Target, a hemerythrin-like domain-containing protein from Campylobacterota: MFFDLFSSKNKKIVKRWMKEHEEIVTLAHKIIAAYSSNNHILAKKELISLNNTAVNHLMNEDIELYKLLKKRNDMHHKIESDIKKFKENFSETKINLMKFLTYYSKAETPLDESFFDQFNSLVGILGERIDFEENNLYQKLEAI

Starting binder, a minibinder of 78 residues: QSLARLVAEFALFIVVQGKINDKIIEDLAEILLDVELDEFYKAVEKIKNEYLDSEENKKKYLEIVEKVLKEYEKIKSQ

A model of the two together, with the target as the first chain:
């Protein structure tokens, strides 16, 4: 049994966010597979799960990030510049993603061709966001 | 984007998701301590008009905004 005696609070938070990213990616792939197999019941079930997981992650990450930066005032300007660029380019996408997932998660809303085209586009954008966070932002947050 | 926008945006998410709890309201109110309220009011108006199309949802949105502001005043007075 290994004990991680050197884990920091920030490393634990980043580890949780990365696990949430894995769940989001896994659910997105399951939805694509289910839809492509004409299993719209399964696709809807997975979509409802994705809606809960992704929205909670995106909103809670912003609040937790604010709290981390507030406590680390002397490191603030370096990370604030990166976060400002990050936030300005994603806010509208985040709102559109949330509205899309909520609309199509309704039981009465059919998963049509428009759903699948939009979903593939949104998964691409979300994947780019996840890659940026893991390769840039999270590494900086672990160091503070 | 600004902290004002973050708070106004989260209030929108509460309306759309229909999920609210006291912890979320407290967190948003604490963020407002670092925000100029004029910027918050501007963000609230912009989001309300851009993303909500029914008067019922606009009213629900403003009710959530008011809850956040009441908690902000409570914290500020401590």
């Amino acid at each position: 049994m290994f004990f991680d005696l050197f884990s920091s609070k920030n490393k634990k938070i980043v580890k949780r966010w990365m696990k949430e990213h894995e769940e989001i990616v896994t659910l997105a792939h399951k939805i694509i597979a289910a839809y492509s197999s004409n299993n719209h019941i399964l696709a809807k079930k997975e979509l409802i799960s994705l809606n809960n997981t992704a929205v909670n992650h995106l909103m809670n990450e912003d609040i937790e990030l604010y709290k981390l930066l507030k406590k680390r005032n002397d490191m603030h300007h370096k990370i604030e510049s990166d976060i400002k660029k990050f936030k300005e380019n994603f806010s509208e996408t985040k709102i559109n993603l949330m509205k899309f997932l909520t609309y199509y998660s309704k039981a009465e809303t059919p998963l049509d061709e428009s759903f699948f085209d939009q979903f593939n586009s949104l998964v691409g954008i979300l994947g780019e966001r996840i890659d940026f966070e893991e390769n840039n932002l999270y590494q900086k947050l672990e160091a503070i | 984007q600004s902290l004002a926008r973050l708070v106004a945006e989260f209030a929108l998410f509460i309306v759309v998701q229909g999920k609210i709890n006291d912890k979320i309201i407290e967190d948003l109110a604490e963020i407002l301590l670092d925000v100029e309220l004029d910027e918050f009011y501007k963000a609230v108006e912009k989001i309300k008009n851009e993303y909500l199309d029914s008067e019922e949802n606009k009213k629900k949105y403003l009710e959530i905004v008011e809850k956040v502001l009441k908690e902000y005043e409570k914290i500020k007075s401590q």

The site lay on the target's helices, where the nonpolar Val55, Met59, Ile63, Ile95 and Met98 ran among polar and charged neighbors. The binder's first helix set Phe10, Leu12, Phe13 and Val16 against this surface. Its second helix reached the target's Ile63, Tyr66, Lys67 and Lys70, and its third contributed Tyr51. All structures and binding effects described here were computed, and none was measured.

The first mutant changed leucine 6 to methionine in helix 1 and aspartate 27 to glycine in helix 2. Judged against the starting binder, its predicted hold on the target was firmer. Met6 only grazed the target's Asp62, where leucine had rested, and Gly27 gave up packing against the target's Ile63 and a salt bridge to Lys67. However, the binder's Ile24 now met Met59, its Leu28 met Ile63, and its Glu30 took over the bridge to Lys67. Removing the aspartate side chain may have let helix 2 settle closer, though neither substitution was tested alone. Both were kept, and this mutant became the current lead.

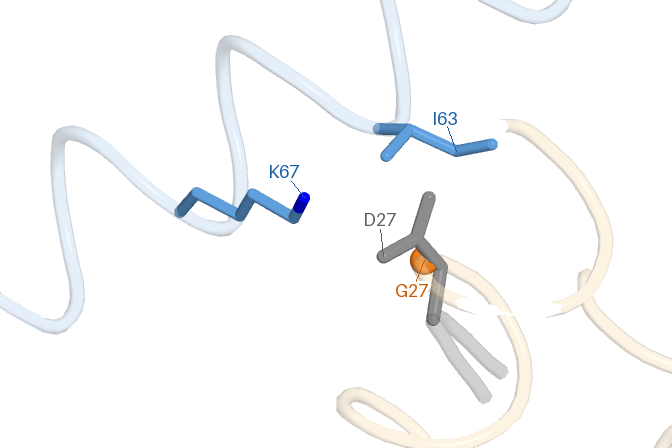
Aspartate 27 to glycine beside the target's Ile63 and Lys67, with the old side chain gray, the new one orange and target residues blue. Throughout, dashed lines are the polar contacts of just the one model drawn; the discussion ignores those that don't recur across predictions.

Isoleucine 14 to valine, in helix 1, was expected to weaken binding. Both side chains lay at the very edge of contact with the target's Met59, so the contacts did not explain the loss. The current lead was retained.

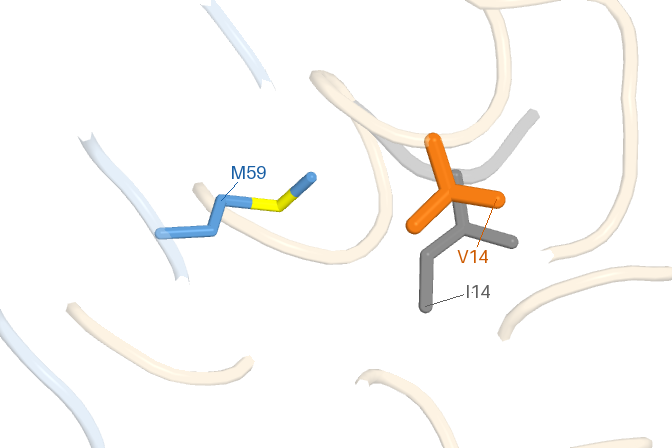
Isoleucine 14 to valine, shown with the target's Met59.

Against the current lead, leucine 28 to proline in helix 2 was predicted to make a poorer binder, and it was dropped. Proline still lay against the target's Ile63, as leucine had, while the binder's Phe10 lost contact with the target's Asp62. Proline cannot donate a backbone hydrogen bond, so it may have strained the helix.

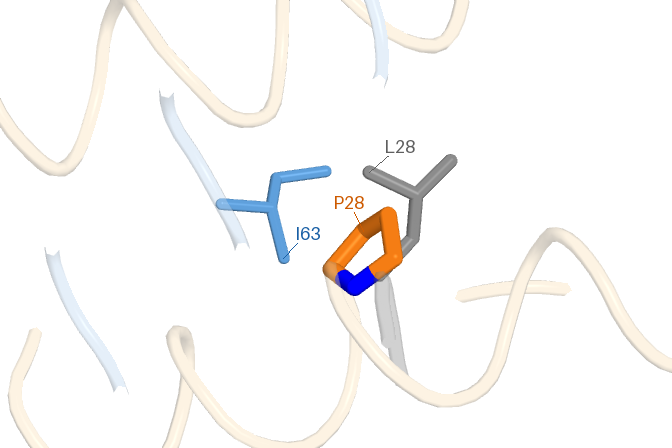
Leucine 28 to proline, shown with the target's Ile63.

One would expect the next mutant, combining phenylalanine 13 to glutamine, glycine 27 to alanine and aspartate 34 to glutamate, to bind far more weakly than the current lead. It could not be placed reliably on the target, leaving its contacts unknown. Phe13 had covered the target's Met59, Ile95 and Met98, a greasy patch that a polar amide would probably fill badly. The helix 2 substitutions could also have contributed, since Gly27 sat near the target's Ile63 and Asp34 had bonded to Tyr66 and Lys70. None was kept.

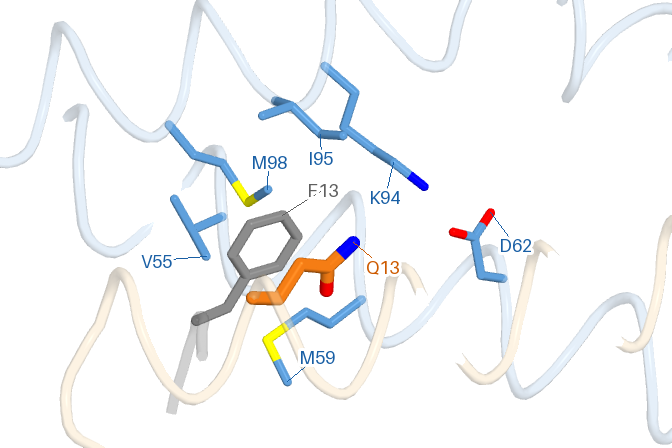
Phenylalanine 13 to glutamine, shown with the target's Val55, Met59, Asp62, Lys94, Ile95 and Met98.

Isoleucine 24 to serine, glutamate 30 to aspartate and aspartate 34 to glutamate, all in helix 2, together made predicted binding much weaker and were discarded. Again no trustworthy binding geometry emerged. Serine offered little to replace isoleucine's contact with the target's Met59. The acidic swaps preserved charge but altered reach, which could have upset the salt bridges to the target's Lys67 and Lys70.

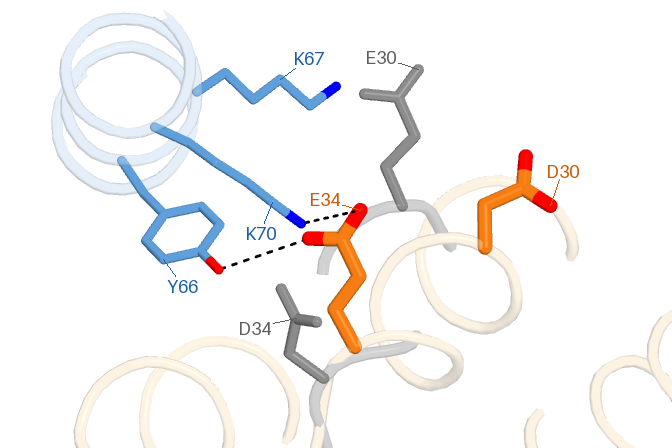
Aspartate 34 to glutamate and glutamate 30 to aspartate, shown with the target's Tyr66, Lys67 and Lys70.

Introduced together into helix 2, leucine 33 to tryptophan and aspartate 34 to tyrosine were a setback for predicted binding. Position 33 made no lasting contact with either side chain. Tyr34 leaned on the target's Lys70 but lacked aspartate's salt bridge to it and hydrogen bond to Tyr66, and the binder's Gln17 and Tyr51 also lost contacts. Trading a complementary charge for bulk was a plausible cause, and the current lead stood.

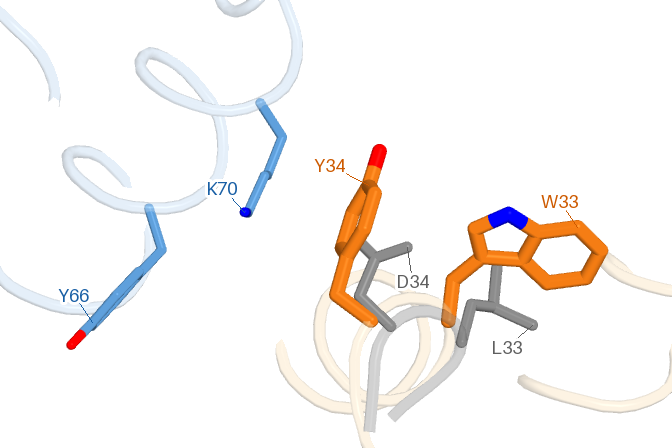
Aspartate 34 to tyrosine and leucine 33 to tryptophan, shown with the target's Tyr66 and Lys70.

With phenylalanine 10 to asparagine, leucine 28 to glutamine and glutamate 30 to glutamine, the modelled hold on the target was far looser than the current lead's. In helix 1, Asn10 kept contact with the target's Met59 and hydrogen-bonded to Asp62, but lost phenylalanine's contact with Ile63. In helix 2, Gln28 also withdrew from Ile63, and the neutral Gln30 lost the salt bridge to Lys67. A new hydrogen bond apparently could not repay these losses, and the mutant was set aside.

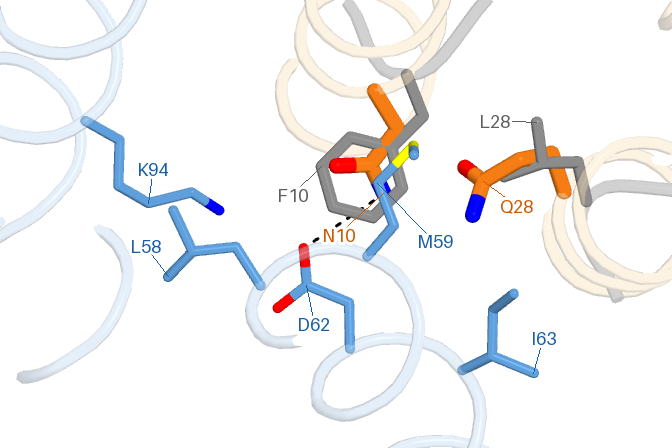
Phenylalanine 10 to asparagine and leucine 28 to glutamine, shown with the target's Leu58, Met59, Asp62, Ile63 and Lys94.

Phenylalanine 13 to threonine, glutamine 17 to asparagine and isoleucine 24 to serine were jointly expected to weaken binding greatly. The binder shifted on the target. Thr13 touched the target's Val55 and Met59 but no longer Ile95 or Met98, the shorter Asn17 lost the hydrogen bond to Asn51, and Ser24 left Met59. All were smaller than the residues they replaced, which suggested an underfilled interface. None was carried forward.

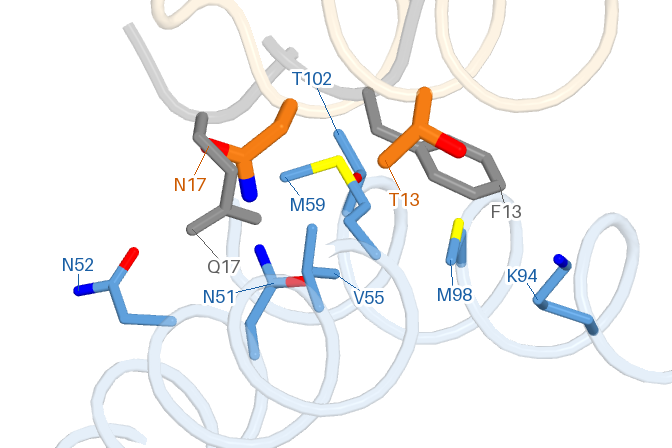
Phenylalanine 13 to threonine and glutamine 17 to asparagine, shown with the target's Asn51, Asn52, Val55, Met59, Lys94, Met98 and Thr102.

Against the current lead, glutamine 17 to histidine, isoleucine 24 to tyrosine and tyrosine 51 to methionine were predicted to yield a much poorer binder. His17 stayed on the target's Val55 but lost the bond to Asn51. Tyr24 kept Met59 and added a hydrogen bond to Asn56, while Met51, in helix 3, preserved contact with Ile95. The binder's Leu28 came off the target's Ile63, perhaps displaced by the bulky tyrosine nearby. The blame could not be divided, and the lead was unchanged.

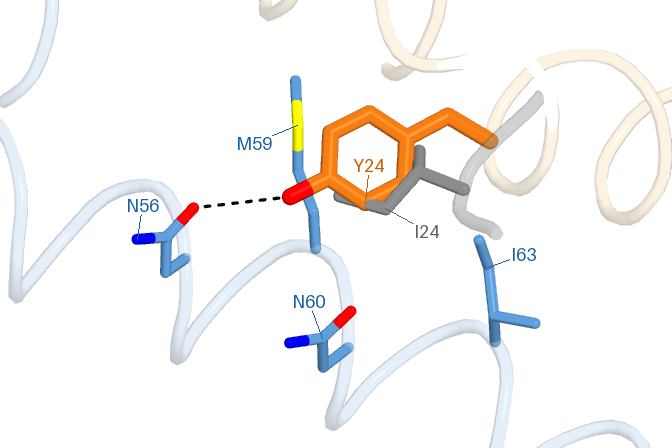
Isoleucine 24 to tyrosine, shown with the target's Asn56, Met59, Asn60 and Ile63.

One would expect the mutant with phenylalanine 10 to isoleucine, glutamate 50 to lysine and leucine 62 to aspartate to bind more tightly than the current lead. Ile10 kept phenylalanine's nonpolar contacts with the target's Met59 and Ile63 while leaving the target's Asp62. In helix 3, where glutamate had found no steady partner, Lys50 formed a salt bridge with the target's Glu92. The binder's own position 62, in helix 4, stayed clear of the interface. The charge reversal was an attractive explanation, but it was never isolated. With all three substitutions, this mutant became the current lead.

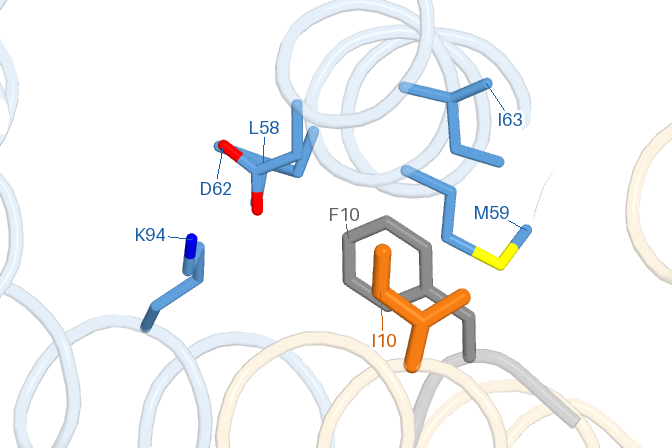
Phenylalanine 10 to isoleucine, shown with the target's Leu58, Met59, Asp62, Ile63 and Lys94.

Leucine 12 to lysine with valine 16 to alanine, both in helix 1, made predicted binding much weaker and was not adopted. Lys12 abandoned leucine's contact with the target's Ile95. Valine had rested on the target's Met98 and Thr102, whereas Ala16 only brushed Thr102. The binder's Arg5 and Glu9 also lost their hydrogen bonds to the target's Ser91, suggesting that the helix had loosened along its length.

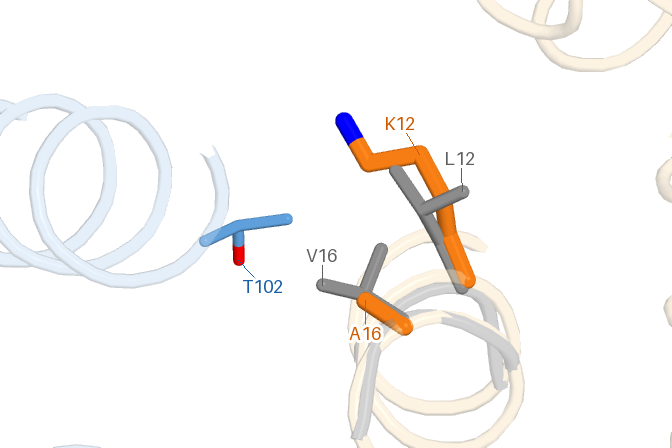
Valine 16 to alanine and leucine 12 to lysine near the target's Thr102, with the old binder laid onto the new pose.

Introduced alone, leucine 28 to glutamine was a setback for predicted binding, and leucine stayed. The glutamine scarcely reached the target's Ile63, against which leucine had fitted. Together with the proline result, this suggested that the position needed a side chain that was both nonpolar and comfortable in a helix.

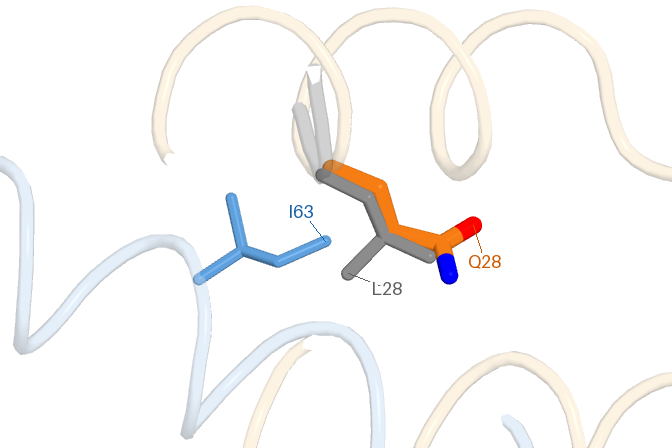
Leucine 28 to glutamine, shown with the target's Ile63.

Judged against the current lead, the mutant with leucine 28 to asparagine and aspartate 34 to glycine had a far looser predicted hold, and it was discarded. Asn28 all but lost the target's Ile63. Gly34 had no side chain to hydrogen-bond with the target's Tyr66 or pair with Lys70, so helix 2 had probably lost both nonpolar and charged anchorage.

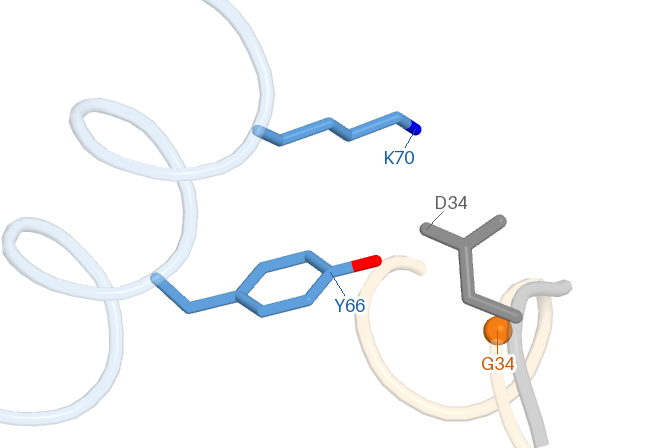
Aspartate 34 to glycine, shown with the target's Tyr66 and Lys70.

Isoleucine 24 to histidine was expected to leave binding about the same. In the current lead, isoleucine lay against the target's Ile63, whereas histidine lay against Met59 and hydrogen-bonded to Asn60. The exchange seemed an even one at this border between nonpolar and polar surface, and isoleucine was retained.

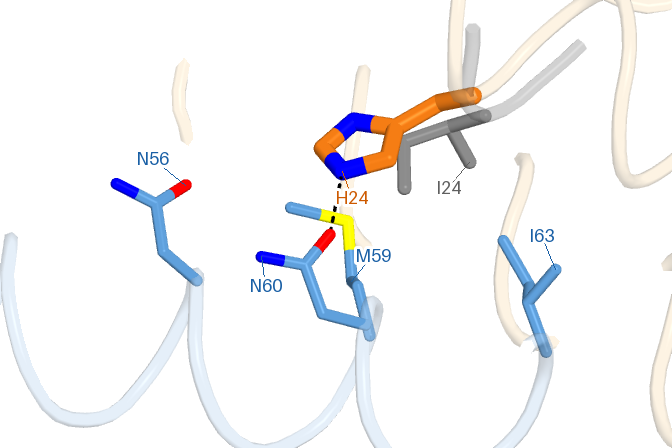
Isoleucine 24 to histidine, shown with the target's Asn56, Met59, Asn60 and Ile63.

Against the current lead, glutamate 9 to threonine in helix 1 was predicted to make a poorer binder and was not kept. Threonine still touched the target's Ile95, but lost the salt bridge to Lys94 and the hydrogen bond to Ser91, as the binder's Arg5 lost its own bond to that serine. Glutamate's partners apparently outweighed its closeness to the like charge of the target's Asp62.

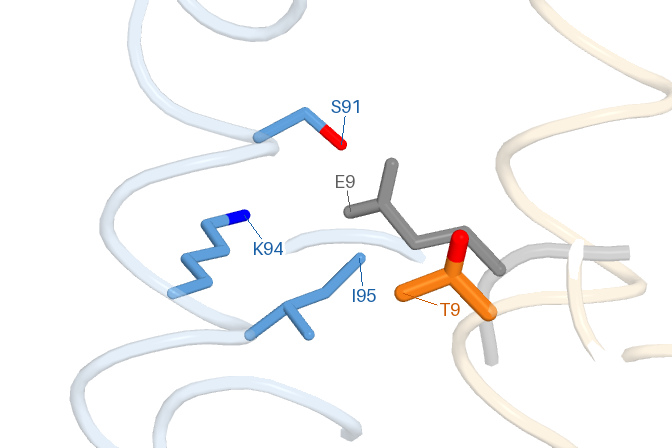
Glutamate 9 to threonine, shown with the target's Ser91, Lys94 and Ile95.

One would expect glutamate 9 to aspartate combined with isoleucine 10 to threonine to bind more weakly than the current lead, which remained in place. Asp9 kept the hydrogen bond to the target's Ser91 but lost Lys94 and Ile95, probably for lack of length. Thr10 held on to the target's Met59 but, like asparagine before it, lost Ile63. Either loss could have mattered.

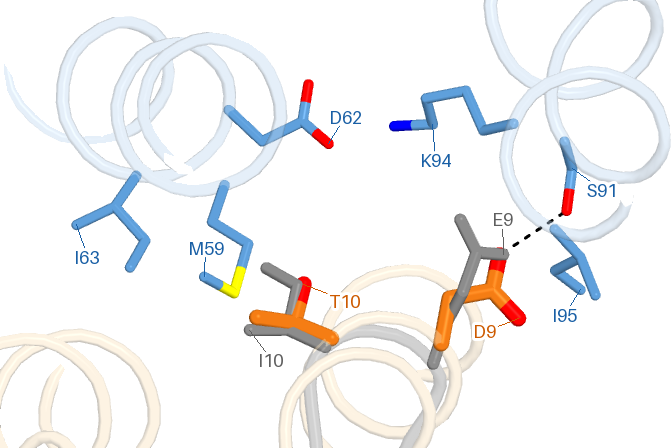
Glutamate 9 to aspartate and isoleucine 10 to threonine, shown with the target's Met59, Asp62, Ile63, Ser91, Lys94 and Ile95.

Isoleucine 24 to lysine made predicted binding weaker and was dropped. Lysine preserved contact with the target's Ile63, added Met59 and hydrogen-bonded to Asn60, although the binder's Ile31 lost Ile63. The added contacts did not explain the result. Since histidine had been tolerated, the cost may have come from partly burying a full positive charge.

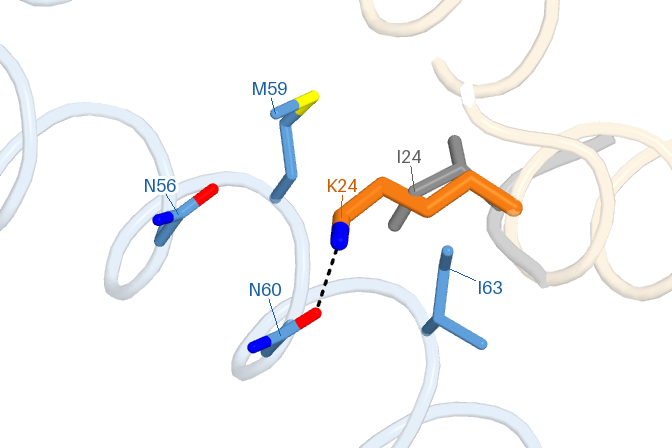
Isoleucine 24 to lysine, shown with the target's Asn56, Met59, Asn60 and Ile63.

Introduced alone into helix 1, valine 16 to alanine was an improvement for predicted binding, and it became the current lead. Alanine kept the target's Met98 and released Thr102, and the binder's Tyr51 lost a backbone hydrogen bond to Lys99. In return, the binder's Leu12 gained Met98, Phe13 gained Val55 and Ile24 gained Met59. A smaller residue that favors helices may have let its neighbors seat more fully. This also pointed to Lys12 as the source of trouble when the two substitutions were combined.

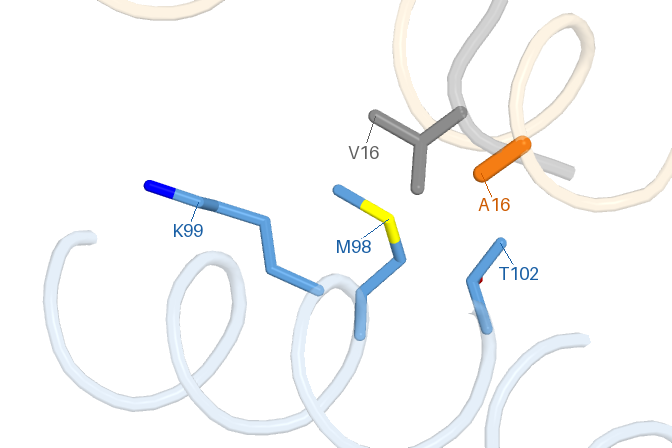
Valine 16 to alanine, shown with the target's Met98, Lys99 and Thr102.

That mutant was the best overall, with a confidently modelled interface and far stronger predicted binding than the starting binder. It carried Met6, Ile10, Ala16, Gly27, Lys50 and Asp62.

Final binder: QSLARMVAEIALFIVAQGKINDKIIEGLAEILLDVELDEFYKAVEKIKNKYLDSEENKKKYDEIVEKVLKEYEKIKSQ

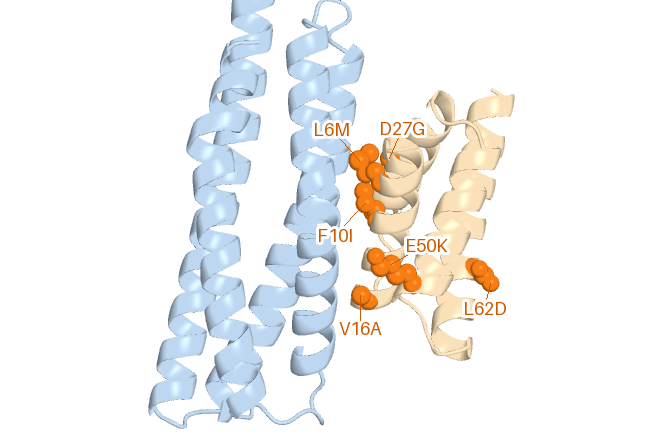
The whole final complex, with the target pale blue, the binder pale orange and side chains that differ from the start as orange spheres.

The predictions favored a nonpolar center, with binder Ile10 and Leu28 over the target's Ile63, Leu12 over Ile95 and Met98, and a large side chain such as Phe13 spanning Val55, Met59, Ile95 and Met98. Small residues suited the binder's position 16 and possibly 27, while position 24 accepted isoleucine or histidine. Around that center they favored partners with the right chemistry and reach: binder Glu9 for the target's Ser91 and Lys94, Gln17 for Asn51, Glu30 for Lys67, Asp34 for Tyr66 and Lys70, and Lys50 for Glu92. Of these partners, only Glu9 was tested alone.

The predictions argued against proline or glutamine at binder position 28, lysine at 12 or 24, threonine at 9 and valine at 14. On the weaker evidence of combined substitutions, they also discouraged polar residues at 10 and 13 and any replacement of Gln17, Glu30 or Asp34.